# Designing an antibody Fv against YafQ

This site on YafQ, a bacterial mRNA interferase, poses a mixed chemical problem. Hydrophobic side chains and exposed strand backbone lie among lysines and arginines, so a binder must cover greasy surface while accommodating charges and hydrogen bonds.

Target: MLRPVYTNQFKKDFKKAIRRGMKEEKLVNVISMLCRGETLPEANRDHKLVNSRNYRNVRECHIEPDWLLIYQIRESELVLELFRTGTHSELF

Starting Fv: VH: QVQLVQSGAEVKKPGASVKVSCKAFGYTFTYYYIHWVRQAPGQGLEWVGWINLNKGNTNYAQKFQGRVTMTRDTSISTAYMELSRLRSDDTAVYYCAREKVATKHLDIWGQGTMVTVSS VL: DIQMTQSPSSVSASVGDRVTIACRASESNSYFLNWYQQRPGKAPQLLIYADDILKSGVPSRFSGSGSGTDFTLTINSLQPEDFATYYCQQMSTHSVTFGGGTKLEIK

The two are predicted to dock like this:
Amino acid sequence: MLRPVYTNQFKKDFKKAIRRGMKEEKLVNVISMLCRGETLPEANRDHKLVNSRNYRNVRECHIEPDWLLIYQIRESELVLELFRTGTHSELF
Amino acid sequence: QVQLVQSGAEVKKPGASVKVSCKAFGYTFTYYYIHWVRQAPGQGLEWVGWINLNKGNTNYAQKFQGRVTMTRDTSISTAYMELSRLRSDDTAVYYCAREKVATKHLDIWGQGTMVTVSS
Amino acid sequence: DIQMTQSPSSVSASVGDRVTIACRASESNSYFLNWYQQRPGKAPQLLIYADDILKSGVPSRFSGSGSGTDFTLTINSLQPEDFATYYCQQMSTHSVTFGGGTKLEIK
């Protein structure tokens, strides 16, 4: 099981999402699956981000259709790094 | 209902060992960490360590290294903490608490187990 | 490890008062700060997580604030059930640190 680590921006994004009424349990469930090394369901549309000037060597998945999680797995350190969460317009 | 139920109070002599249990109800046991936190009479909260209920790996506070062992039995959704070579200053209430992995807080606590060490 | 200093260690107040409890970390990290309430003879209960988010069912008279190394718990319009001990807490990747606690007593 990977240990999650946060960026300062992820902390702000998380609080913003919760204050907007987004259901925390949906985000927590996806993060927990990633920590366990499970393959996300097709509905989460998990994929590598390519050709992005904002994000390098990271993955994106959908908590909901317009609620994204930007993350990186650092396998040698057994760490799940959480970069950003929010709507597509907020993150890109 | 989500809860953690701990074993009953224990009275021990110095030099003995104690094993406290913490049974989980109402959620998927292996998806979480269990922390053990103790509180000596009239004192604050002191972290003892955690166990990853999925893999069974542990991390202990330095003060308890070599004296504490945390285990689990996933078939009965139960975590255990064993503290050896007891001394009088180990007298405390011992709590188990569930860590919510993604947000790293202790959201559900057991009722506590009083462990008294006296001669 | 991060050390958490809580102040005051105790405070006397009356029903209806506003109370502020401070928590200071020895260094800044990127993890959230949490607050717990412990009533006499009871287990601690989560009150506030992620610095300032109230756990479901916690009355709105409670609030958290702060960032970095300095954090505050505020109780507006104190009620009889609020007389308890309050602990701040932070996790690192592998360990946990609690503040020393603040005992809130009836005046």
């Amino acid at each position: 099981m990977l240990r999650p680590v946060y960026t300062n921006q992820f902390k702000k994004d998380f609080k913003k999402a919760i204050r907007r009424g987004m259901k925390e349990e949906k985000l927590v469930n996806v993060i927990s699956m990633l920590c366990r090394g499970e393959t996300l369901p097709e509905a989460n549309r998990d994929h590598k981000l390519v050709n992005s000037r904002n994000y390098r060597n990271v993955r994106e998945c959908h908590i909901e259709p317009d609620w994204l999680l930007i993350y990186q797995i650092r396998e040698s350190e057994l760490v799940l790094e959480l970069f950003r969460t929010g709507t597509h317009s907020e993150l890109f | 209902q989500v809860q953690l139920v701990q074993s009953g109070a224990e009275v021990k002599k110095p030099g003995a060992s104690v094993k406290v249990s913490c049974k989980a109800f109402g959620y998927t046991f292996t998806y979480y960490y269990i922390h053990w936190v103790r509180q000596a009479p009239g004192q604050g909260l002191e972290w003892v360590g955690w166990i990853n209920l999925n893999k069974g790996n542990t991390n202990y506070a330095q003060k308890f290294q070599g004296r504490v062992t945390m285990t689990r039995d996933t078939s009965i959704s139960t975590a255990y903490m064993e503290l050896s070579r007891l001394r009088s200053d180990d007298t405390a209430v011992y709590y188990c608490a569930r860590e919510k992995v993604a947000t790293k807080h202790l959201d559900i606590w057991g009722q506590g187990t009083m462990v008294t060490v006296s001669s | 490890d991060i050390q958490m200093t809580q102040s005051p260690s105790s405070v006397s107040a009356s029903v209806g008062d506003r109370v502020t409890i401070a928590c200071r970390a020895s260094e800044s990290n990127s993890y959230f700060l949490n607050w717990y309430q412990q009533r006499p003879g009871k287990a601690p209960q989560l009150l506030i997580y992620a610095d300032d988010i109230l756990k479901s069912g916690v009355p709105s008279r409670f609030s958290g604030s702060g960032s970095g190394t300095d954090f505050t718990l505020t109780i507006n319009s104190l009620q009889p059930e609020d007389f308890a001990t309050y602990y701040c807490q932070q996790m690192s990747t592998h360990s946990v640190t609690f503040g020393g606690g603040t005992k809130l007593e009836i005046k």

All structures and binding outcomes here come from computation, not measurement. Numbering is sequential along each chain. Binder residues are marked VH or VL, and unmarked residues belong to YafQ. Each mutant is built on, and compared with, the best design so far, called the template.

## The strand and its neighbouring helices

What happens with VH Lys100 to Arg and VL Ser30 to Asn? The CDR-H3 lysine forms a salt bridge with Glu25, and the CDR-L1 serine hydrogen-bonds to the Tyr6 backbone.

Prediction: The mutant ranks higher and becomes the template. Both interactions persist, VH Arg100 also lies against Val28, and VL Asp52 gains a salt bridge to Lys15. These additions may help, though neither mutation is tested alone.

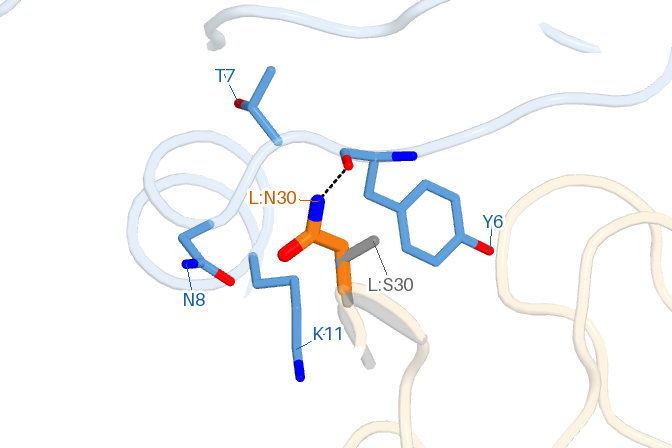
VL Ser30 (gray) to Asn (orange), with target Tyr6, Thr7, Asn8 and Lys11 in blue. Dashes in these pictures mark polar contacts in a single prediction; the text counts only contacts that most of the models share.

How do VH Trp50 to Tyr and VH Thr103 to Tyr fare? The CDR-H2 tryptophan grazes Arg3, while the CDR-H3 threonine touches Phe14 and makes a backbone hydrogen bond with Tyr6.

Prediction: This is a poorer predicted binder. VH Tyr50 still grazes Arg3, and VH Tyr103 keeps both interactions and adds Val28, but VL Tyr31 loses Tyr6. The larger side chain may disturb its neighbours.

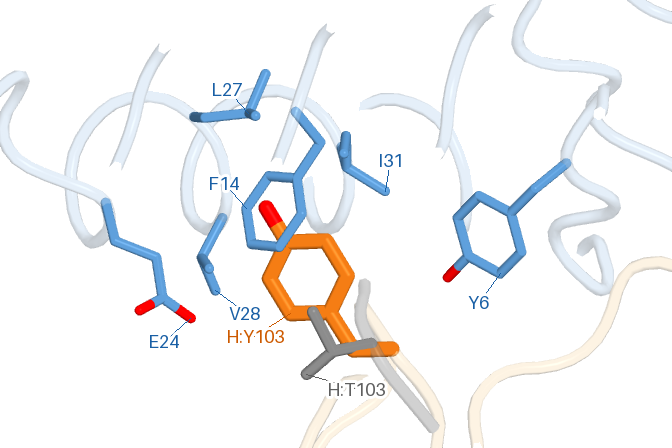
VH Thr103 to Tyr, near target Tyr6, Phe14 and Val28.

What about VH Asn54 to Tyr with VH Lys104 to Gln? The CDR-H2 asparagine brushes Met1. The CDR-H3 lysine rests against Pro4 and bonds to its backbone, close to the similarly charged Arg3.

Prediction: The pair comes out behind. VH Tyr54 only brushes Met1. Glutamine keeps the hydrogen bond but loses the Pro4 packing, and VL Phe32 leaves Phe14. Lost packing may outweigh any relief of repulsion.

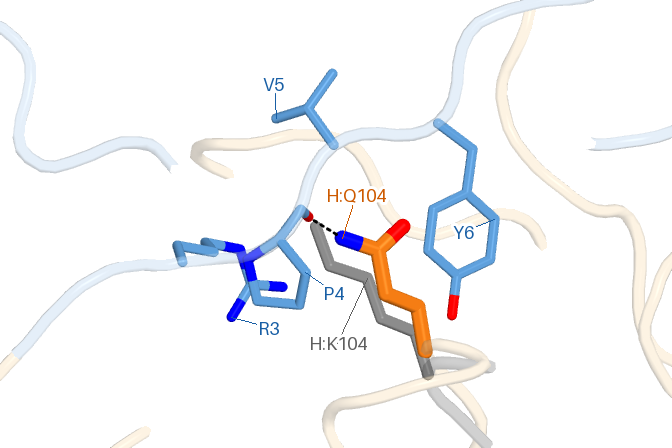
VH Lys104 to Gln, beside target Arg3, Pro4 and Tyr6.

What follows from VL Tyr31 to Leu and VL Tyr49 to Leu? The first, in CDR-L1, covers Val5 and Tyr6 and bonds through its backbone to Lys11. The second, a framework residue, touches and hydrogen-bonds to Glu24.

Prediction: A much weaker binder is expected. VL Leu31 retains only the backbone bond, and VL Leu49 has no stable contact. Leucine lacks a hydroxyl to offer Glu24, which plausibly contributes.

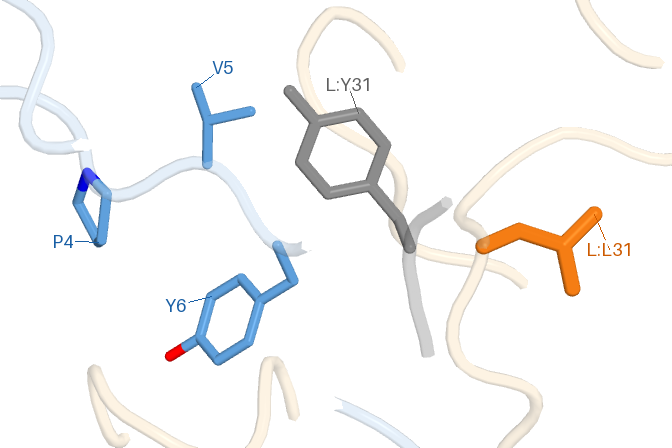
VL Tyr31 to Leu, beside target Pro4, Val5 and Tyr6.

Where do VH Tyr33 to Asn and VL Asp51 to Asn lead? The CDR-H1 tyrosine lies against Met1 and Arg3, and the CDR-L2 aspartate forms salt bridges with Lys11 and Lys15.

Prediction: The mutant ranks far lower. VH Asn33 loses contact, VL Asn51 merely skims Lys11, and the Fv shifts on the target. Losing the ring, the charge or both probably removes an anchor.

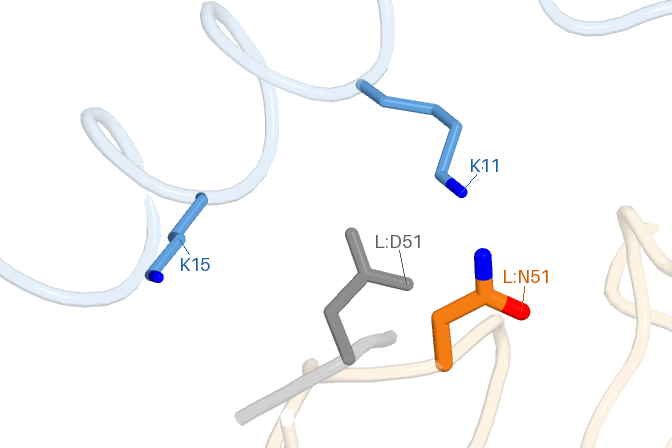
VL Asp51 to Asn, with target Lys11 and Lys15.

What do VL Asn30 to Ser and VL Thr93 to Val do? The asparagine bonds to the Tyr6 backbone. The CDR-L3 threonine touches Arg3 and Val5, with a backbone bond to Arg3.

Prediction: This mutant comes out behind. Serine now touches Tyr6 without bonding, and valine loses the Arg3 packing but keeps the rest. Serine made that Tyr6 bond in the starting design, so context may matter.

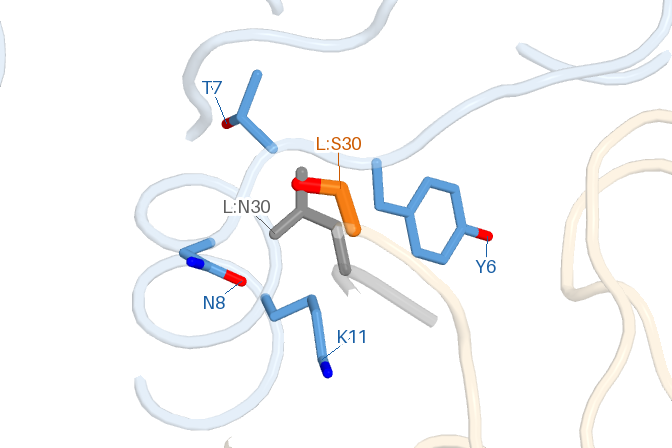
VL Asn30 to Ser, near target Tyr6 and Asn8.

## The hydrophobic patches and their rim

How does the template respond to VH Val101 to Tyr and VL Asn29 to His? The CDR-H3 valine sits against Pro4, and the CDR-L1 asparagine just reaches Asn8.

Prediction: The mutant ranks lower. Tyrosine meets Met1 and Ser32 instead of Pro4, histidine finds no lasting partner, and VL Asp52 loses its Lys15 bridge. The ring may be too large for the valine's place.

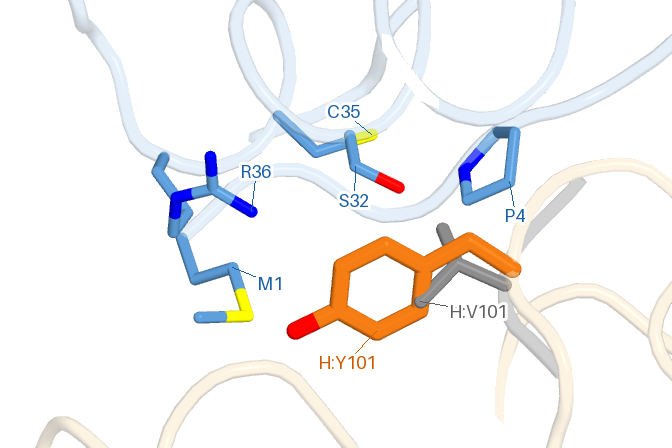
VH Val101 to Tyr, among target Met1, Pro4, Ser32 and Cys35.

What comes of VL Phe32 to Thr, VL Asp52 to Lys and VL Ile53 to Ala? The CDR-L1 phenylalanine contacts Tyr6, Lys11 and Phe14. In CDR-L2, the aspartate pairs with Lys15 and Arg19, and the isoleucine covers Phe14 and Ile18.

Prediction: The result is a far poorer predicted binder. Threonine keeps only Tyr6, alanine merely grazes Glu24, and lysine touches Lys15 while bringing positive charge near Arg19. Lost hydrophobic cover and repulsion could both contribute.

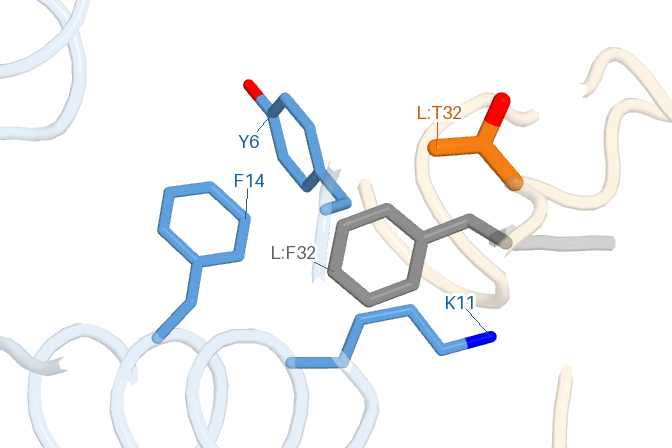
VL Phe32 to Thr, with target Tyr6, Lys11 and Phe14.

And VH Thr30 to Val with VL Phe32 to Asn? The CDR-H1 threonine skims Met1, while the phenylalanine sits among Tyr6, Lys11 and Phe14.

Prediction: This pair falls far behind. Valine still skims Met1, but asparagine holds only Tyr6, and VH Thr103 loses Phe14. Both small polar replacements point to a need for the ring, although neither is isolated.

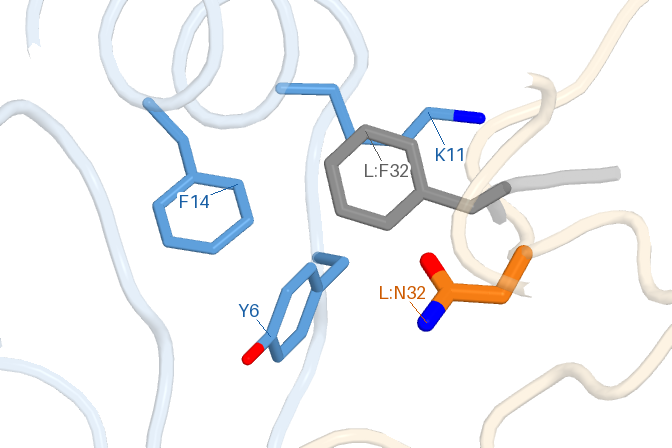
VL Phe32 to Asn, with target Tyr6, Lys11 and Phe14.

What is the effect of VH Tyr31 to Met and VL Asn30 to Trp? The CDR-H1 tyrosine leans on Arg36, and the asparagine bonds to the Tyr6 backbone.

Prediction: Binding is expected to be much weaker. Methionine retains Arg36, but tryptophan loses the bond and only brushes Asn8 and Lys11. A bulky ring probably fits this strand edge poorly.

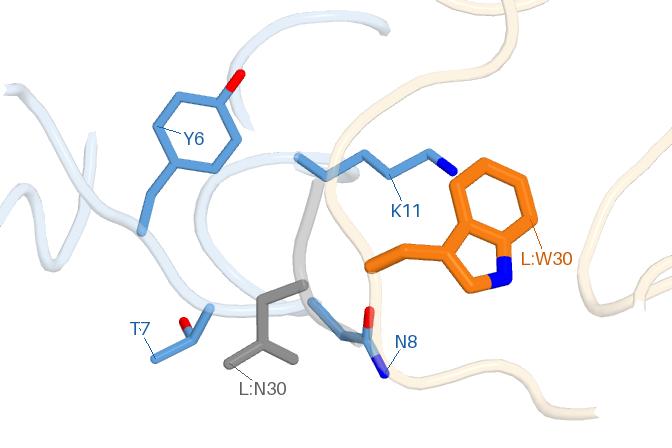
VL Asn30 to Trp, near target Tyr6, Asn8 and Lys11.

## The target's N-terminus and basic residues

How do VH Asn52 to Asp and VH Thr103 to Val compare with the template? The CDR-H2 asparagine touches Met1. The threonine contacts Phe14 and has a backbone bond with Tyr6.

Prediction: The mutant comes out ahead, and both mutations carry forward. VH Asp52 and VH Tyr33 gain hydrogen bonds to the Met1 backbone, while valine keeps Phe14 without the Tyr6 bond. The new bonds and a greasier partner for Phe14 may outweigh losses that include the Glu25 salt bridge.

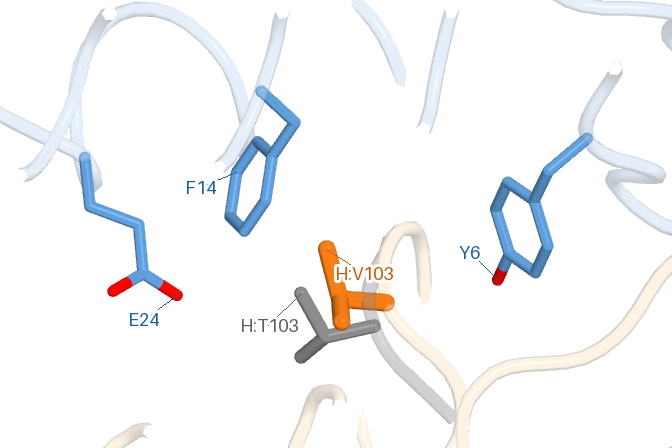
VH Thr103 to Val, near target Tyr6, Phe14 and Glu24.

What about VH Glu99 to Asp, VL Asn30 to Leu and VL His94 to Leu? The CDR-H3 glutamate pairs with Arg3, the asparagine now only grazes Val5 and Tyr6, and the CDR-L3 histidine has no regular partner.

Prediction: The combination ranks lower. VL Leu30 meets Thr7 and VL Leu94 brushes Arg3, but the salt bridge disappears. Aspartate, one carbon shorter, may be unable to reach Arg3.

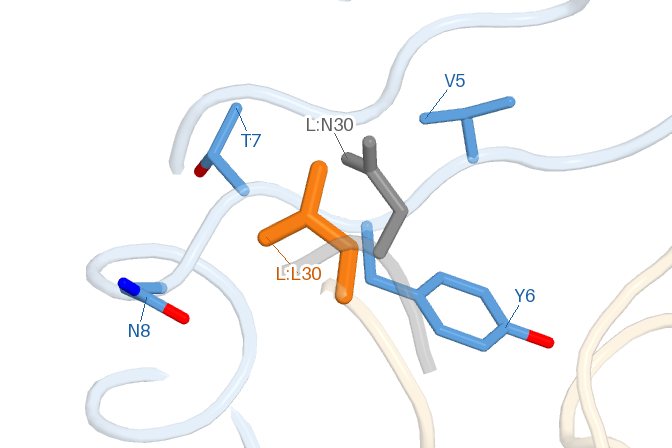
VL Asn30 to Leu, beside target Val5, Tyr6 and Thr7.

What happens with VH Trp50 to Asp, VL Tyr31 to Asn and VL Asp52 to Glu? In this template the tryptophan rests on Arg3, the tyrosine offers only its backbone bond to Lys11, and the aspartate hardly reaches Lys15.

Prediction: This is a better predicted binder and the new template. VH Asp50 pairs with Arg3, VL Asn31 keeps the backbone bond, and VL Glu52 lies along Lys15 and bridges to Arg19. VL Asn30 also regains its Tyr6 bond. Improved charge pairing is a plausible reason.

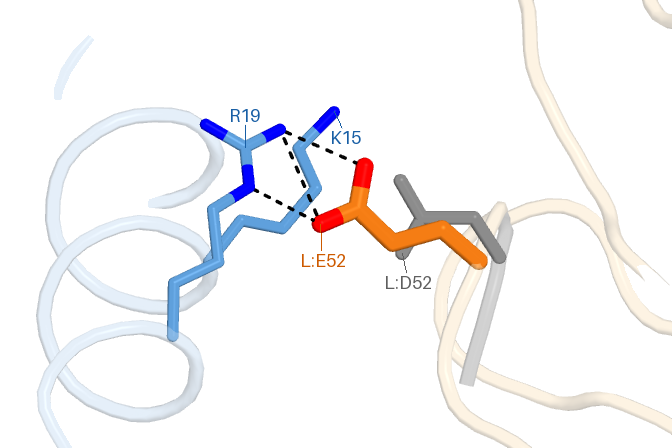
VL Asp52 to Glu, with target Lys15 and Arg19.

Where do VH Asp50 to Trp and VH His105 to Asp leave the design? The aspartate pairs with Arg3, and the CDR-H3 histidine makes no consistent contact.

Prediction: The mutant ranks about level, so the template stays. Neither new residue engages the target. The lost Arg3 bridge therefore seems dispensable, unless the second mutation compensates.

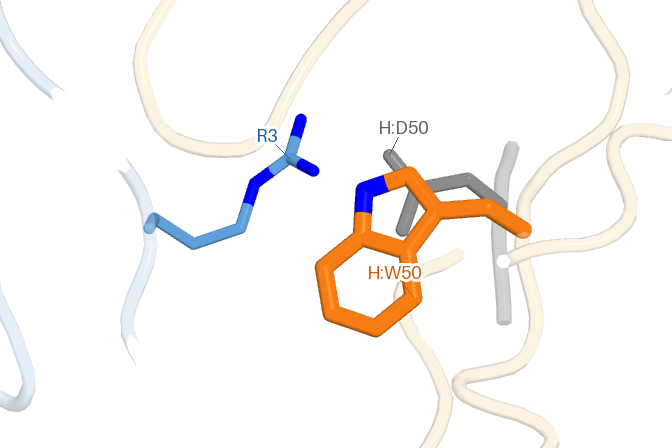
VH Asp50 to Trp, with target Arg3.

## The lysine pair facing CDR-L2

What follows from VL Asn29 to Met and VL Asp51 to Gly? The asparagine skims Lys11, and the aspartate bridges Lys11 and Lys15.

Prediction: The mutant lands far behind. Neither replacement holds the target, the Fv shifts, and VH contacts with Met1 and Arg3 rearrange. The aspartate may help orient the whole binder.

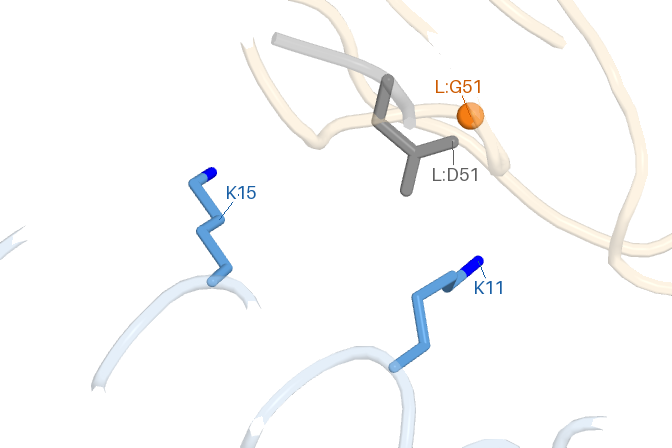
VL Asp51 to Gly, with target Lys11 and Lys15.

How do VH Val101 to Ile and VL Asp51 to Tyr fare? The valine now touches Cys35, while the aspartate pairs with both lysines.

Prediction: A much weaker binder is expected. Isoleucine moves to Met1 and Pro4. Tyrosine touches and hydrogen-bonds to Lys11, apparently a poor substitute for a negative charge.

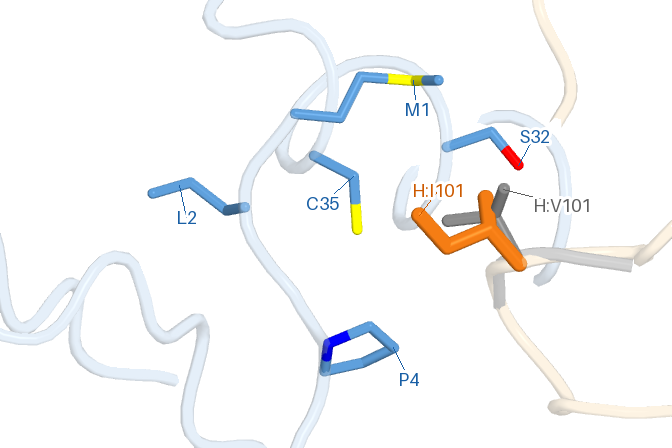
VH Val101 to Ile, among target Met1, Pro4 and Cys35.

What do VH Tyr31 to Trp and VL Ala50 to Glu bring? The tyrosine leans on Arg36, and the CDR-L2 alanine sits against Phe14.

Prediction: The pair ranks far lower. Tryptophan keeps Arg36, glutamate trades Phe14 for salt bridges to Lys11 and Lys15, and VL Phe32 loses Lys11. Placing a charge beside the hydrophobic patch may cost more than the bridges return, though the tryptophan could also be responsible.

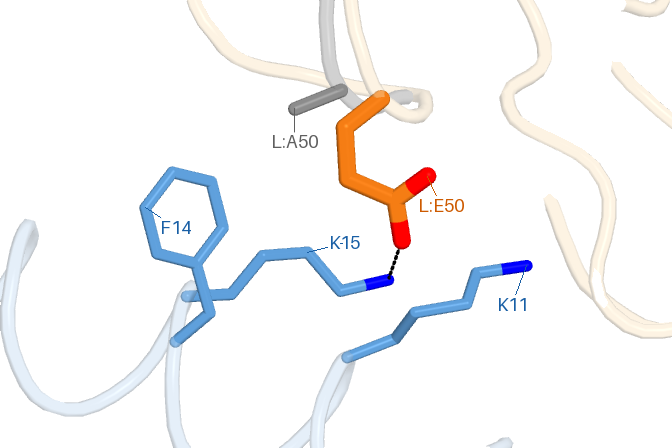
VL Ala50 to Glu, with target Lys11, Phe14 and Lys15.

## The whole interface

The best design ranks far above the start, with a confidently predicted interface. It carries VH Asp50, Asp52, Arg100 and Val103, together with VL Asn30, Asn31 and Glu52.

Final Fv: VH: QVQLVQSGAEVKKPGASVKVSCKAFGYTFTYYYIHWVRQAPGQGLEWVGDIDLNKGNTNYAQKFQGRVTMTRDTSISTAYMELSRLRSDDTAVYYCARERVAVKHLDIWGQGTMVTVSS VL: DIQMTQSPSSVSASVGDRVTIACRASESNNNFLNWYQQRPGKAPQLLIYADEILKSGVPSRFSGSGSGTDFTLTINSLQPEDFATYYCQQMSTHSVTFGGGTKLEIK

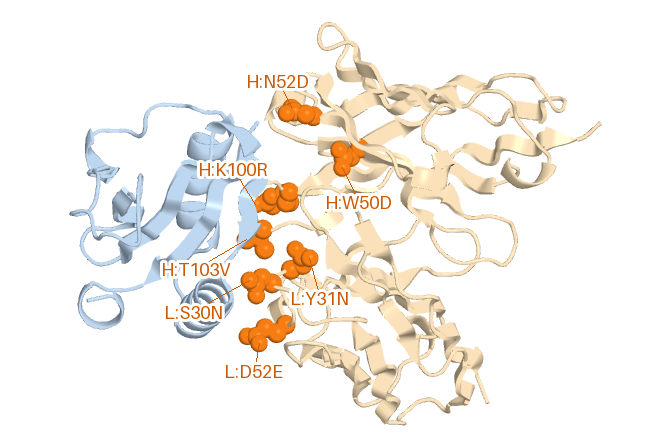
The final complex, with YafQ pale blue, the Fv pale orange and side chains that differ from the start as orange spheres.

What does YafQ want from a binder? Because mutations come in groups, each preference is an inference. The predictions favor well-placed acids: VL Asp51 at Lys11 and Lys15 most consistently, then VH Glu99 at Arg3 and VL Glu52 at Arg19. Around Phe14 they favor nonpolar cover from aromatic VL Phe32, small VL Ala50, and branched VL Ile53 and VH Val103.

Along the target's backbone, they favor hydrogen-bond partners: VH Tyr33 and VH Asp52 at Met1, VH Lys104 at Pro4, and VL Asn30 at Tyr6. At the rim, they favor keeping VH Tyr31 against Arg36 and VL Tyr49 against Glu24.

The predictions disfavor removing the charge at VL 51, shrinking VL 32, and putting large rings at VL 30, VH 101 or VH 103. They also argue against positive charge near Arg19, and against adding salt bridges at the expense of covering Phe14.